User: The target is glucosamine 6-phosphate N-acetyltransferase: MSTTMASSSSVTYYPPSKEIPLFHPSLIPRSVTRELPAGYTMRPIRAADYDRGVLDVLRVLTTVGDIQREEFEAQFNYWFKHNDTYFTLVIVNEFDRVVGVGSAVVERKLIHKCGNVTHIEDIAVARSEQGKKLGLHIIHALTDIGKSQGAYKVILDCSEDNVRFYEKCGFVRVGVEMSLKFGEIPKPSL

The starting design is a minibinder of 66 residues: MKSARELIEENLEEAYELYWALKKSRSPEARRLQEAFLDYYFEGGVDDPEAARALIRAMEEYLARQ

This is the structural model for those sequences.
Amino acid sequence: MSTTMASSSSVTYYPPSKEIPLFHPSLIPRSVTRELPAGYTMRPIRAADYDRGVLDVLRVLTTVGDIQREEFEAQFNYWFKHNDTYFTLVIVNEFDRVVGVGSAVVERKLIHKCGNVTHIEDIAVARSEQGKKLGLHIIHALTDIGKSQGAYKVILDCSEDNVRFYEKCGFVRVGVEMSLKFGEIPKPSL
Amino acid sequence: MKSARELIEENLEEAYELYWALKKSRSPEARRLQEAFLDYYFEGGVDDPEAARALIRAMEEYLARQ
Repeated sequence: MSTTMASSSSVTYYPPSKEIPLFHPSLIPRSVTRELPAGYTMRPIRAADYDRGVLDVLRVLTTVGDIQREEFEAQFNYWFKHNDTYFTLVIVNEFDRVVGVGSAVVERKLIHKCGNVTHIEDIAVARSEQGKKLGLHIIHALTDIGKSQGAYKVILDCSEDNVRFYEKCGFVRVGVEMSLKFGEIPKPSL
Repeated sequence: MKSARELIEENLEEAYELYWALKKSRSPEARRLQEAFLDYYFEGGVDDPEAARALIRAMEEYLARQ
């Protein structure tokens, strides 16, 4: 897993075990990566991305809370042990900072003759990087990954404000999301 | 002569590629080798070059029989 490094005099090396990609990079379609802005790279998430700002990008989407390194690594390790199900990827800029993130979860089911369904979850783009179609690229990559993993469809939930956007991506509206909450989301420490 | 760091990185990269190739197989042997890779990766085995080469050799031999 070689990473293209900036100048050796300015680069902080991460331990090799923290740079293992969650899933093999070849699953990310070249048709998507060719359309990224110059200097931007799409790749699977790595444990080292804790230090590259992935949590801050997710905070654009919702409350994340105060996640310690060990908690983040435990989550990554769980995903890694089930990386036929969990496909989280990131977009990094030319400074190797995370500016976009998204997840695909491949659900194995009994219906449709043991069919698979891919769920797209937790797409976020750094506020300063919005308007560059990064969210669109993430959706296209995750859709293709889900299809390559045997899913007969890809589904997601979105706000009313985003319905038109996803229709332009080829999704059709098929229902409504229902939620039953069991408690308060933990608040960050001050 | 490779540094210890370079050898660790090279072995990990090679083992990862083999591990990913193994995931195409659902056989019990492929699953045992996948677990051995997870032990190597998660339990500090990356610092043991002999263990790394033994794992790589086992994975290569399995894949050669496929």

Where does it sit on the target?

Model: The binder's first helix lies along the target stretch from Tyr13 to Leu27, with binder Leu12, Tyr16 and Trp20 facing prolines, aromatic rings and other largely nonpolar side chains. Its second helix brings Phe37, Leu38, Tyr41 and Phe42 around target Phe80, while binder Lys23 hydrogen-bonds to target Asn83. Every structure and outcome here comes from computation, and none is a measurement.

User: What happens when the binder takes arginine 5 to isoleucine together with tyrosine 16 to lysine?

Model: The pair brings a large predicted loss, so the starting design remains the baseline. Binder Arg5 originally rests against target Tyr13. Binder Tyr16 contacts target Ile20, Pro21, His24 and Phe80, and hydrogen-bonds to the backbone of Pro21, Phe23 and His24. The variant cannot be placed reliably on the target. Losing that well-connected ring is the likelier cause, but the two mutations are not separated.

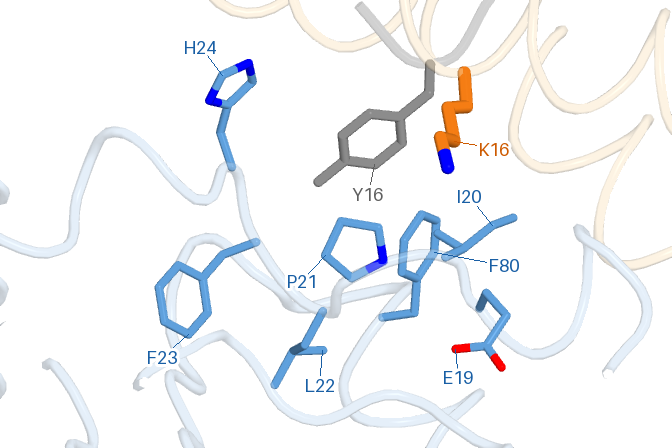
Tyrosine 16 to lysine, with the old side chain in gray, the new one in orange and target residues including Ile20, Pro21, His24 and Phe80 in blue. These views use one predicted model apiece and draw its polar contacts as dashes; the discussion ignores those that don't recur across predictions.

User: What about glutamate 13 to tyrosine?

Model: This is a predicted gain, and it becomes the baseline. The glutamate, in the first helix, has no consistent partner, whereas the tyrosine lies against target Ile20. Binder Leu12 also picks up target Ser17. The ring plausibly helps by covering more of a nonpolar patch.

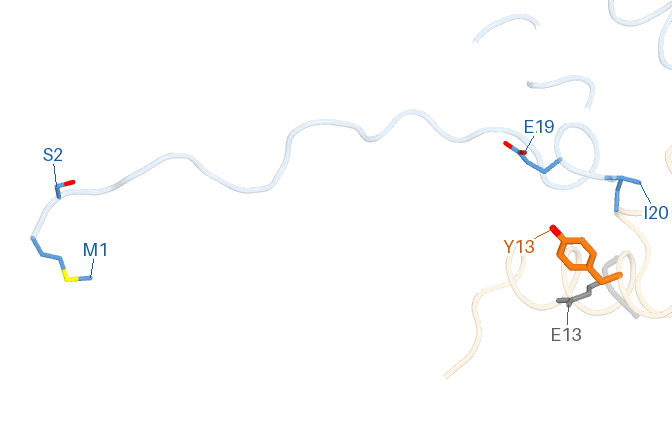
Glutamate 13 to tyrosine, near target Glu19 and Ile20.

User: How does tyrosine 41 to tryptophan fare?

Model: It causes a large predicted loss and is dropped. In the second helix, binder Tyr41 touches target Ser17, Ile20 and Phe80 and hydrogen-bonds to the Ser17 backbone. Tryptophan keeps those neighbours and reaches target Phe76, but loses the bond. The double ring may be too bulky to sit comfortably here, even though it touches more residues.

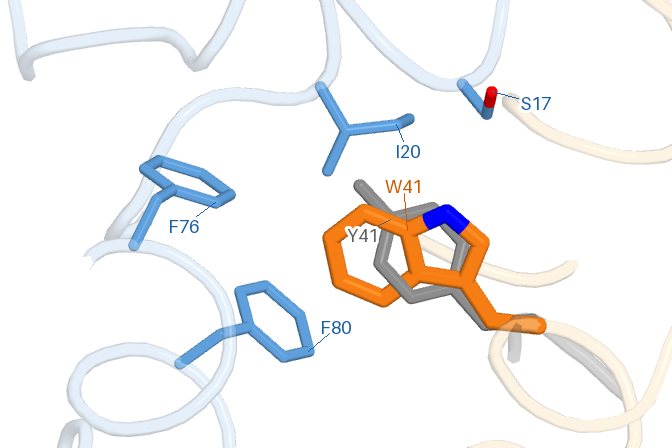
Tyrosine 41 to tryptophan, among target Ser17, Ile20, Phe76 and Phe80.

User: And tyrosine 19 to proline?

Model: A large predicted loss follows, and the tyrosine stays. In the baseline, binder Tyr19 leans on target Phe80; with proline, no dependable arrangement of the complex emerges. Proline lacks the backbone hydrogen-bond donor a helix relies on, so it probably distorts the first helix as well as removing an aromatic contact.

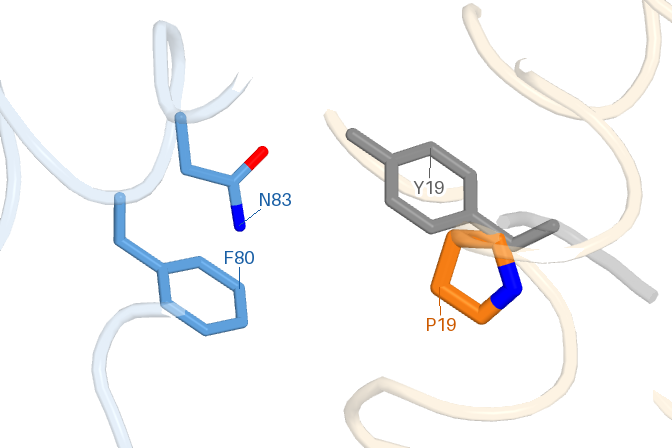
Tyrosine 19 to proline, beside target Phe80 and Asn83.

User: What does phenylalanine 42 to asparagine do?

Model: It gives a predicted loss and is not kept. Binder Phe42 covers target Asn77, Phe80 and Lys81, while asparagine only grazes Asn77. Binder Tyr19 also trades its contact with target Phe80 for a hydrogen bond to Asn83, and binder Trp20 loses target Leu27. A small polar group seems a poor substitute for this hydrophobic cover.

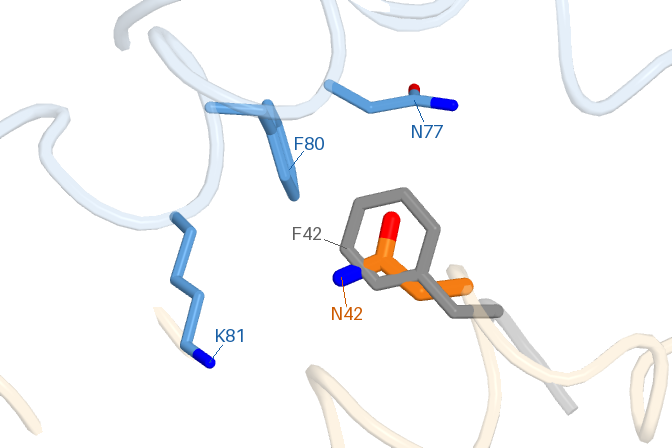
Phenylalanine 42 to asparagine, with target Asn77, Phe80 and Lys81.

User: What comes of glutamate 9 to aspartate?

Model: The prediction is essentially unchanged, so the baseline keeps glutamate. Either acid rests on target Pro16 from the first helix, and in the variant binder Tyr13 touches that proline too. The contact appears to tolerate a shorter side chain.

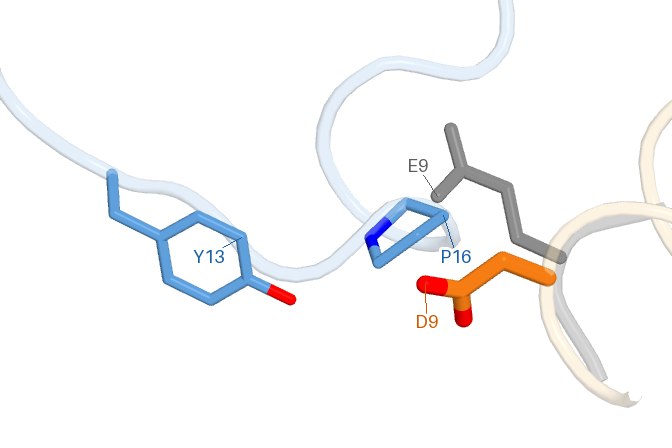
Glutamate 9 to aspartate, near target Tyr13 and Pro16.

User: How about arginine 5 to leucine with tryptophan 20 to glutamine?

Model: Together they produce a large predicted loss, and neither is carried forward. In the baseline, binder Arg5 touches target Pro16, and binder Trp20 spans target Phe23, His24, Leu27 and Asn83. The variant has no trustworthy placement. Removing the broad tryptophan ring is a plausible cause, though this pair alone cannot establish it.

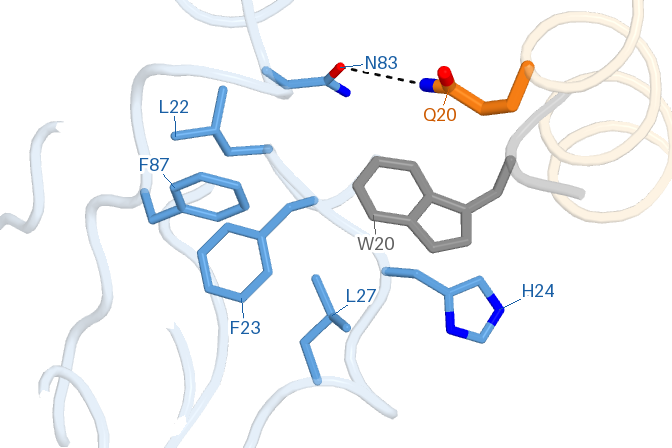
Tryptophan 20 to glutamine, with target Phe23, His24, Leu27 and Asn83.

User: And arginine 5 to glutamate by itself?

Model: There is no appreciable predicted change, and arginine stays. The arginine lies against target Pro16, and the glutamate against target Tyr13. Since reversing the charge matters so little, this position near the start of the first helix seems permissive.

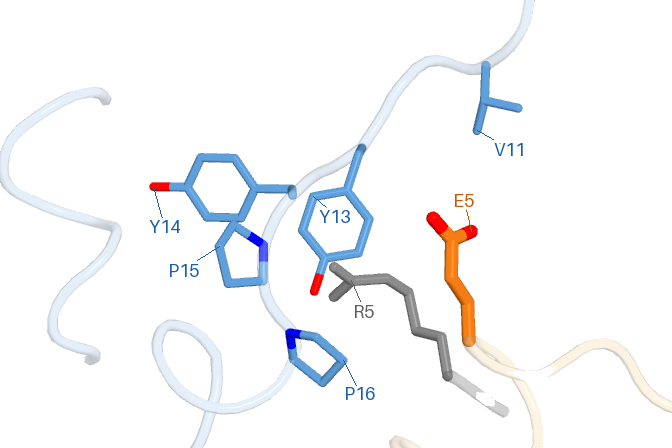
Arginine 5 to glutamate, alongside target Tyr13, Tyr14, Pro15 and Pro16.

User: What is the effect of lysine 23 to serine?

Model: The result is a predicted loss, so lysine is retained. From the end of the first helix, binder Lys23 hydrogen-bonds to target Asn83, whereas serine makes no lasting contact. The binder also shifts, and its Glu9 leaves target Pro16. Serine is probably too short to bridge the gap.

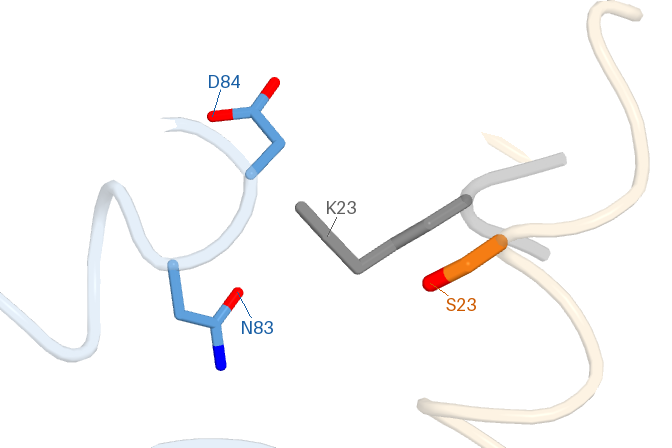
Lysine 23 to serine, near target Asn83 and Asp84.

User: What about tryptophan 20 to asparagine?

Model: The predicted loss is large, and the baseline stands. Where tryptophan spreads over target Phe23, His24, Leu27 and Asn83, asparagine merely brushes His24 and Asn83. This single mutation suggests that a broad ring matters at binder position 20, and that its removal could account for the earlier glutamine variant too.

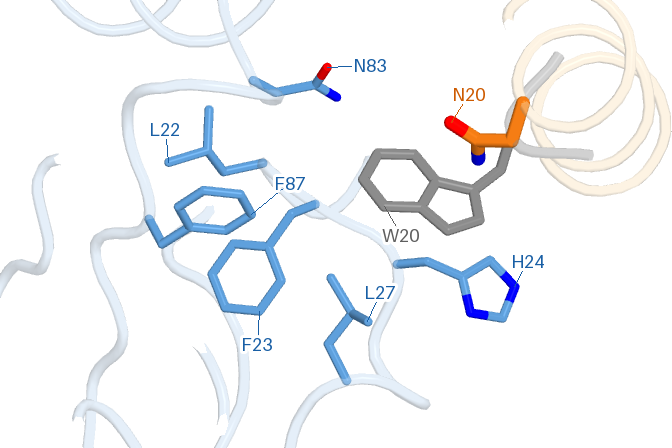
Tryptophan 20 to asparagine, among target Phe23, His24, Leu27 and Asn83.

User: How does arginine 5 to aspartate do alongside lysine 23 to serine?

Model: This variant shows a predicted loss and is set aside. Binder Asp5 gives up target Pro16 for glancing contacts with Thr3, Thr4, Met5 and Tyr13, and binder Ser23 again lacks the bond to target Asn83. Serine alone already gives a loss, so the aspartate need not be responsible.

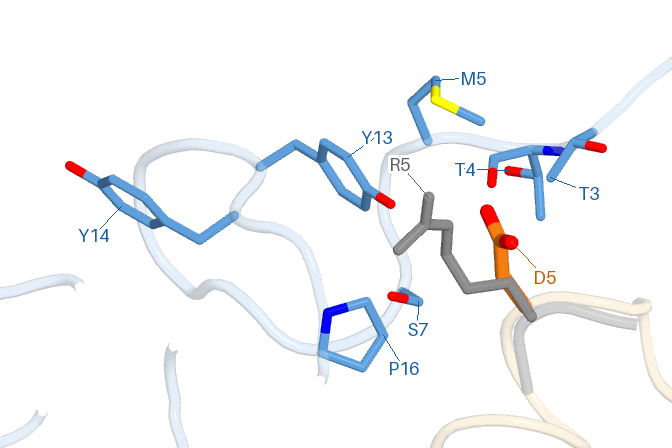
Arginine 5 to aspartate, with target Thr3, Thr4, Met5, Tyr13 and Pro16.

User: What happens with tyrosine 41 to leucine?

Model: It yields a predicted gain and joins binder Tyr13 in the baseline. Leucine contacts target Ser17 and Phe80, giving up the backbone hydrogen bond and, in this model, Ile20. Meanwhile binder Ile8 reaches target Pro16. The bond is evidently dispensable. With tryptophan losing and leucine gaining, a reasonable inference is that a compact hydrophobic side chain lets the binder settle better.

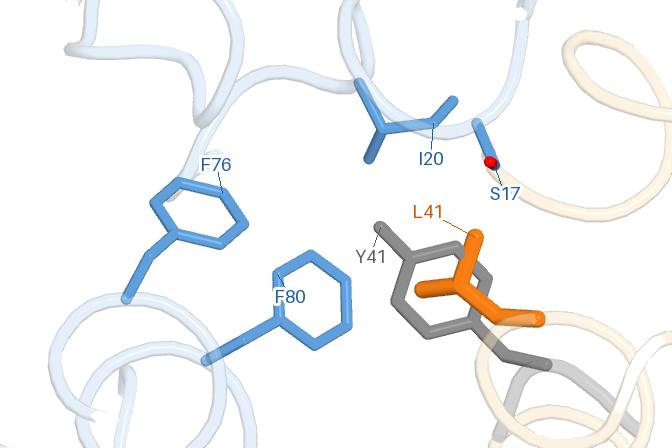
Tyrosine 41 to leucine, among target Ser17, Ile20, Phe76 and Phe80.

User: And leucine 7 to glutamate?

Model: The prediction holds about level, and leucine remains. Neither residue at this first-helix position makes regular contact with the target, which may be why the added charge has so little effect.

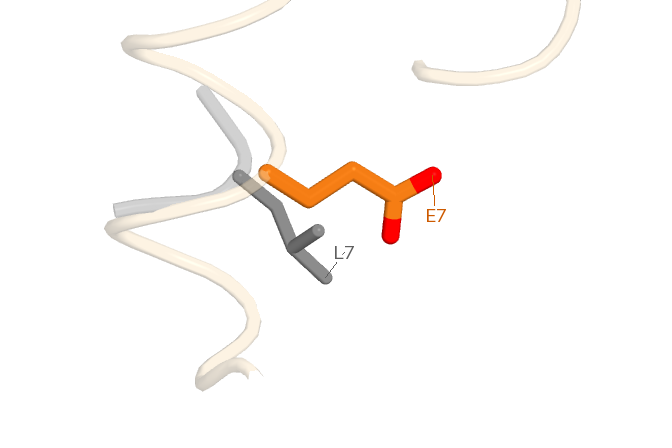
Leucine 7 to glutamate, with no target residue near enough to draw.

User: What about leucine 38 to glutamate together with glutamate 50 to alanine?

Model: A predicted gain results, and both enter the baseline. Binder Glu38 lies against target Phe80 and Lys81, as the leucine does, while position 50 in the third helix has no stable target contact either way. Binder Tyr19 gains a hydrogen bond to target Asn83. Glutamate could suit the nearby positive lysine, but no salt bridge is seen, and neither mutation can be credited alone.

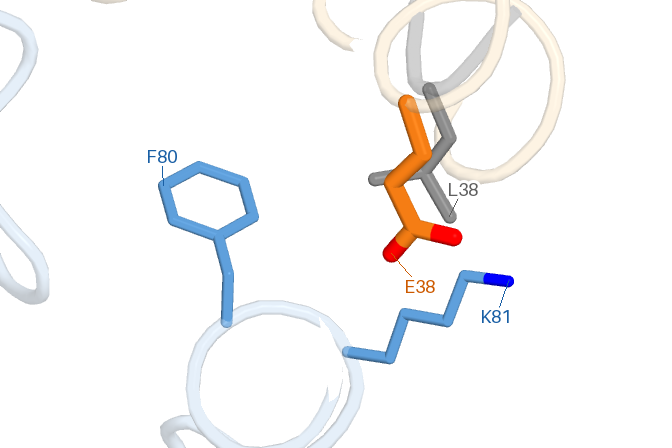
Leucine 38 to glutamate, beside target Phe80 and Lys81.

User: How does phenylalanine 42 to leucine compare?

Model: It comes out roughly even in the prediction, so phenylalanine stays. Leucine keeps target Asn77 and Lys81 but not Phe80, and binder Arg5 loses its contact with target Tyr13. Set beside the asparagine variant, this suggests that position 42 needs hydrophobic bulk more than an aromatic ring.

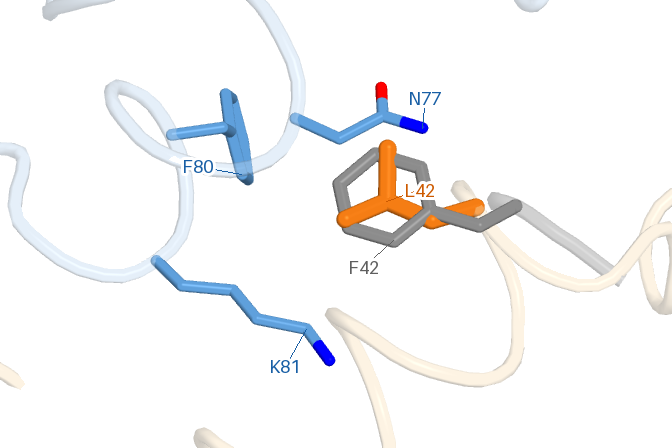
Phenylalanine 42 to leucine, with target Asn77, Phe80 and Lys81.

User: What do tyrosine 16 to tryptophan and lysine 23 to glutamine do together?

Model: They lead to a predicted loss, and neither is adopted. Binder Trp16 adds packing against target Phe23 and Pro25, but of the tyrosine's backbone hydrogen bonds it keeps only the one to Pro21. Binder Gln23 still bonds to target Asn83. Elsewhere, binder Trp20 gains target Leu27, and binder Tyr19 loses its bond to target Asn83. The missing hydrogen bonds may outweigh the added packing, although the glutamine could also contribute.

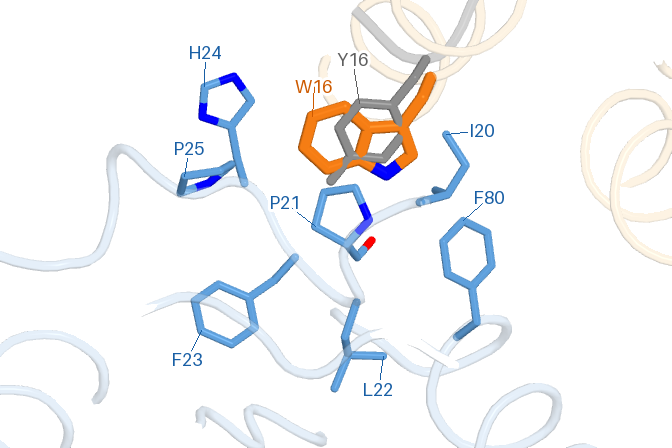
Tyrosine 16 to tryptophan, with target Ile20, Pro21, Phe23, His24, Pro25 and Phe80.

User: And glutamate 6 to arginine?

Model: Neither a gain nor a loss is predicted, and the baseline is unchanged. This first-helix position has no persistent target partner with either charge, so the interface seems indifferent to the swap.

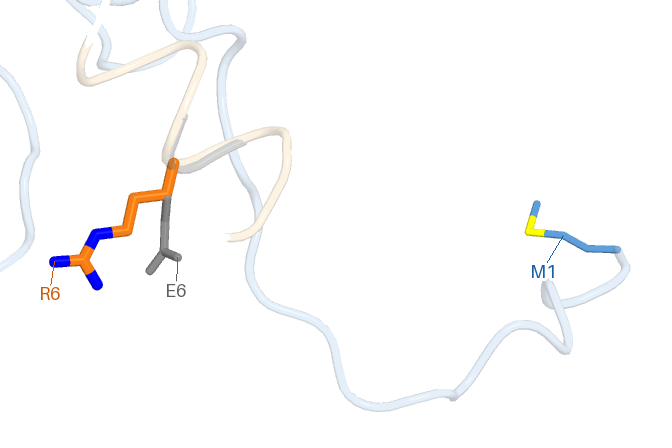
Glutamate 6 to arginine, with target Met1.

User: Which design comes out best overall?

Model: The best is this sequence: MKSARELIEENLYEAYELYWALKKSRSPEARRLQEAFEDYLFEGGVDDPAAARALIRAMEEYLARQ

It carries glutamate 13 to tyrosine, leucine 38 to glutamate, tyrosine 41 to leucine and glutamate 50 to alanine. Together they give a large predicted gain over the start, with a confidently modelled interface. In this complex binder Leu41 does touch target Ile20, while binder Tyr13 shows no steady contact, so its earlier packing may not fully explain its benefit.

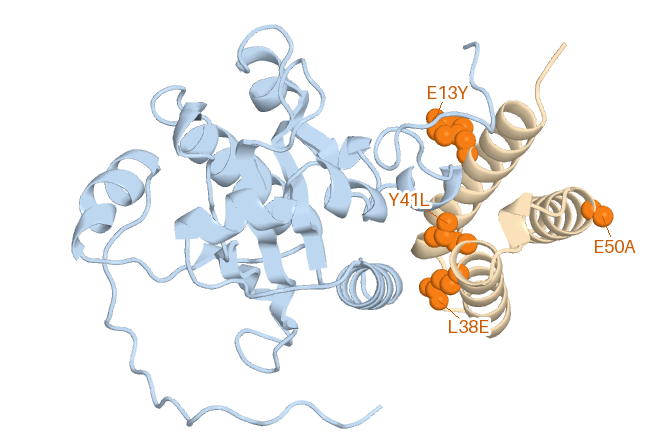
The whole final complex, with the target in pale blue, the binder in pale orange and the side chains that differ from the start as orange spheres.

User: What does this target want from a binder?

Model: The predictions favor aromatic anchors on the first helix. Binder Tyr16 combines packing with hydrogen bonds to the target backbone at Pro21, Phe23 and His24, though it is only ever changed in pairs. Binder Trp20 supplies a broad ring against target Phe23, His24 and Asn83. Tyrosines at binder positions 13 and 19 are also favored, as is a long polar side chain at 23, such as lysine, that reaches target Asn83.

On the second helix, they favor hydrophobic cover around target Phe80, with a compact leucine at binder position 41 and phenylalanine or leucine at 42. Glutamate at 38 is supported only in combination with alanine at 50. Binder positions 5, 6, 7 and 9 tolerate the single mutations tried.

The predictions argue against small polar residues at binder positions 20, 23 and 42, tryptophan at 41, proline within the first helix and, less certainly, replacing Tyr16. A larger side chain that touches more of this target does not by itself bring a predicted gain.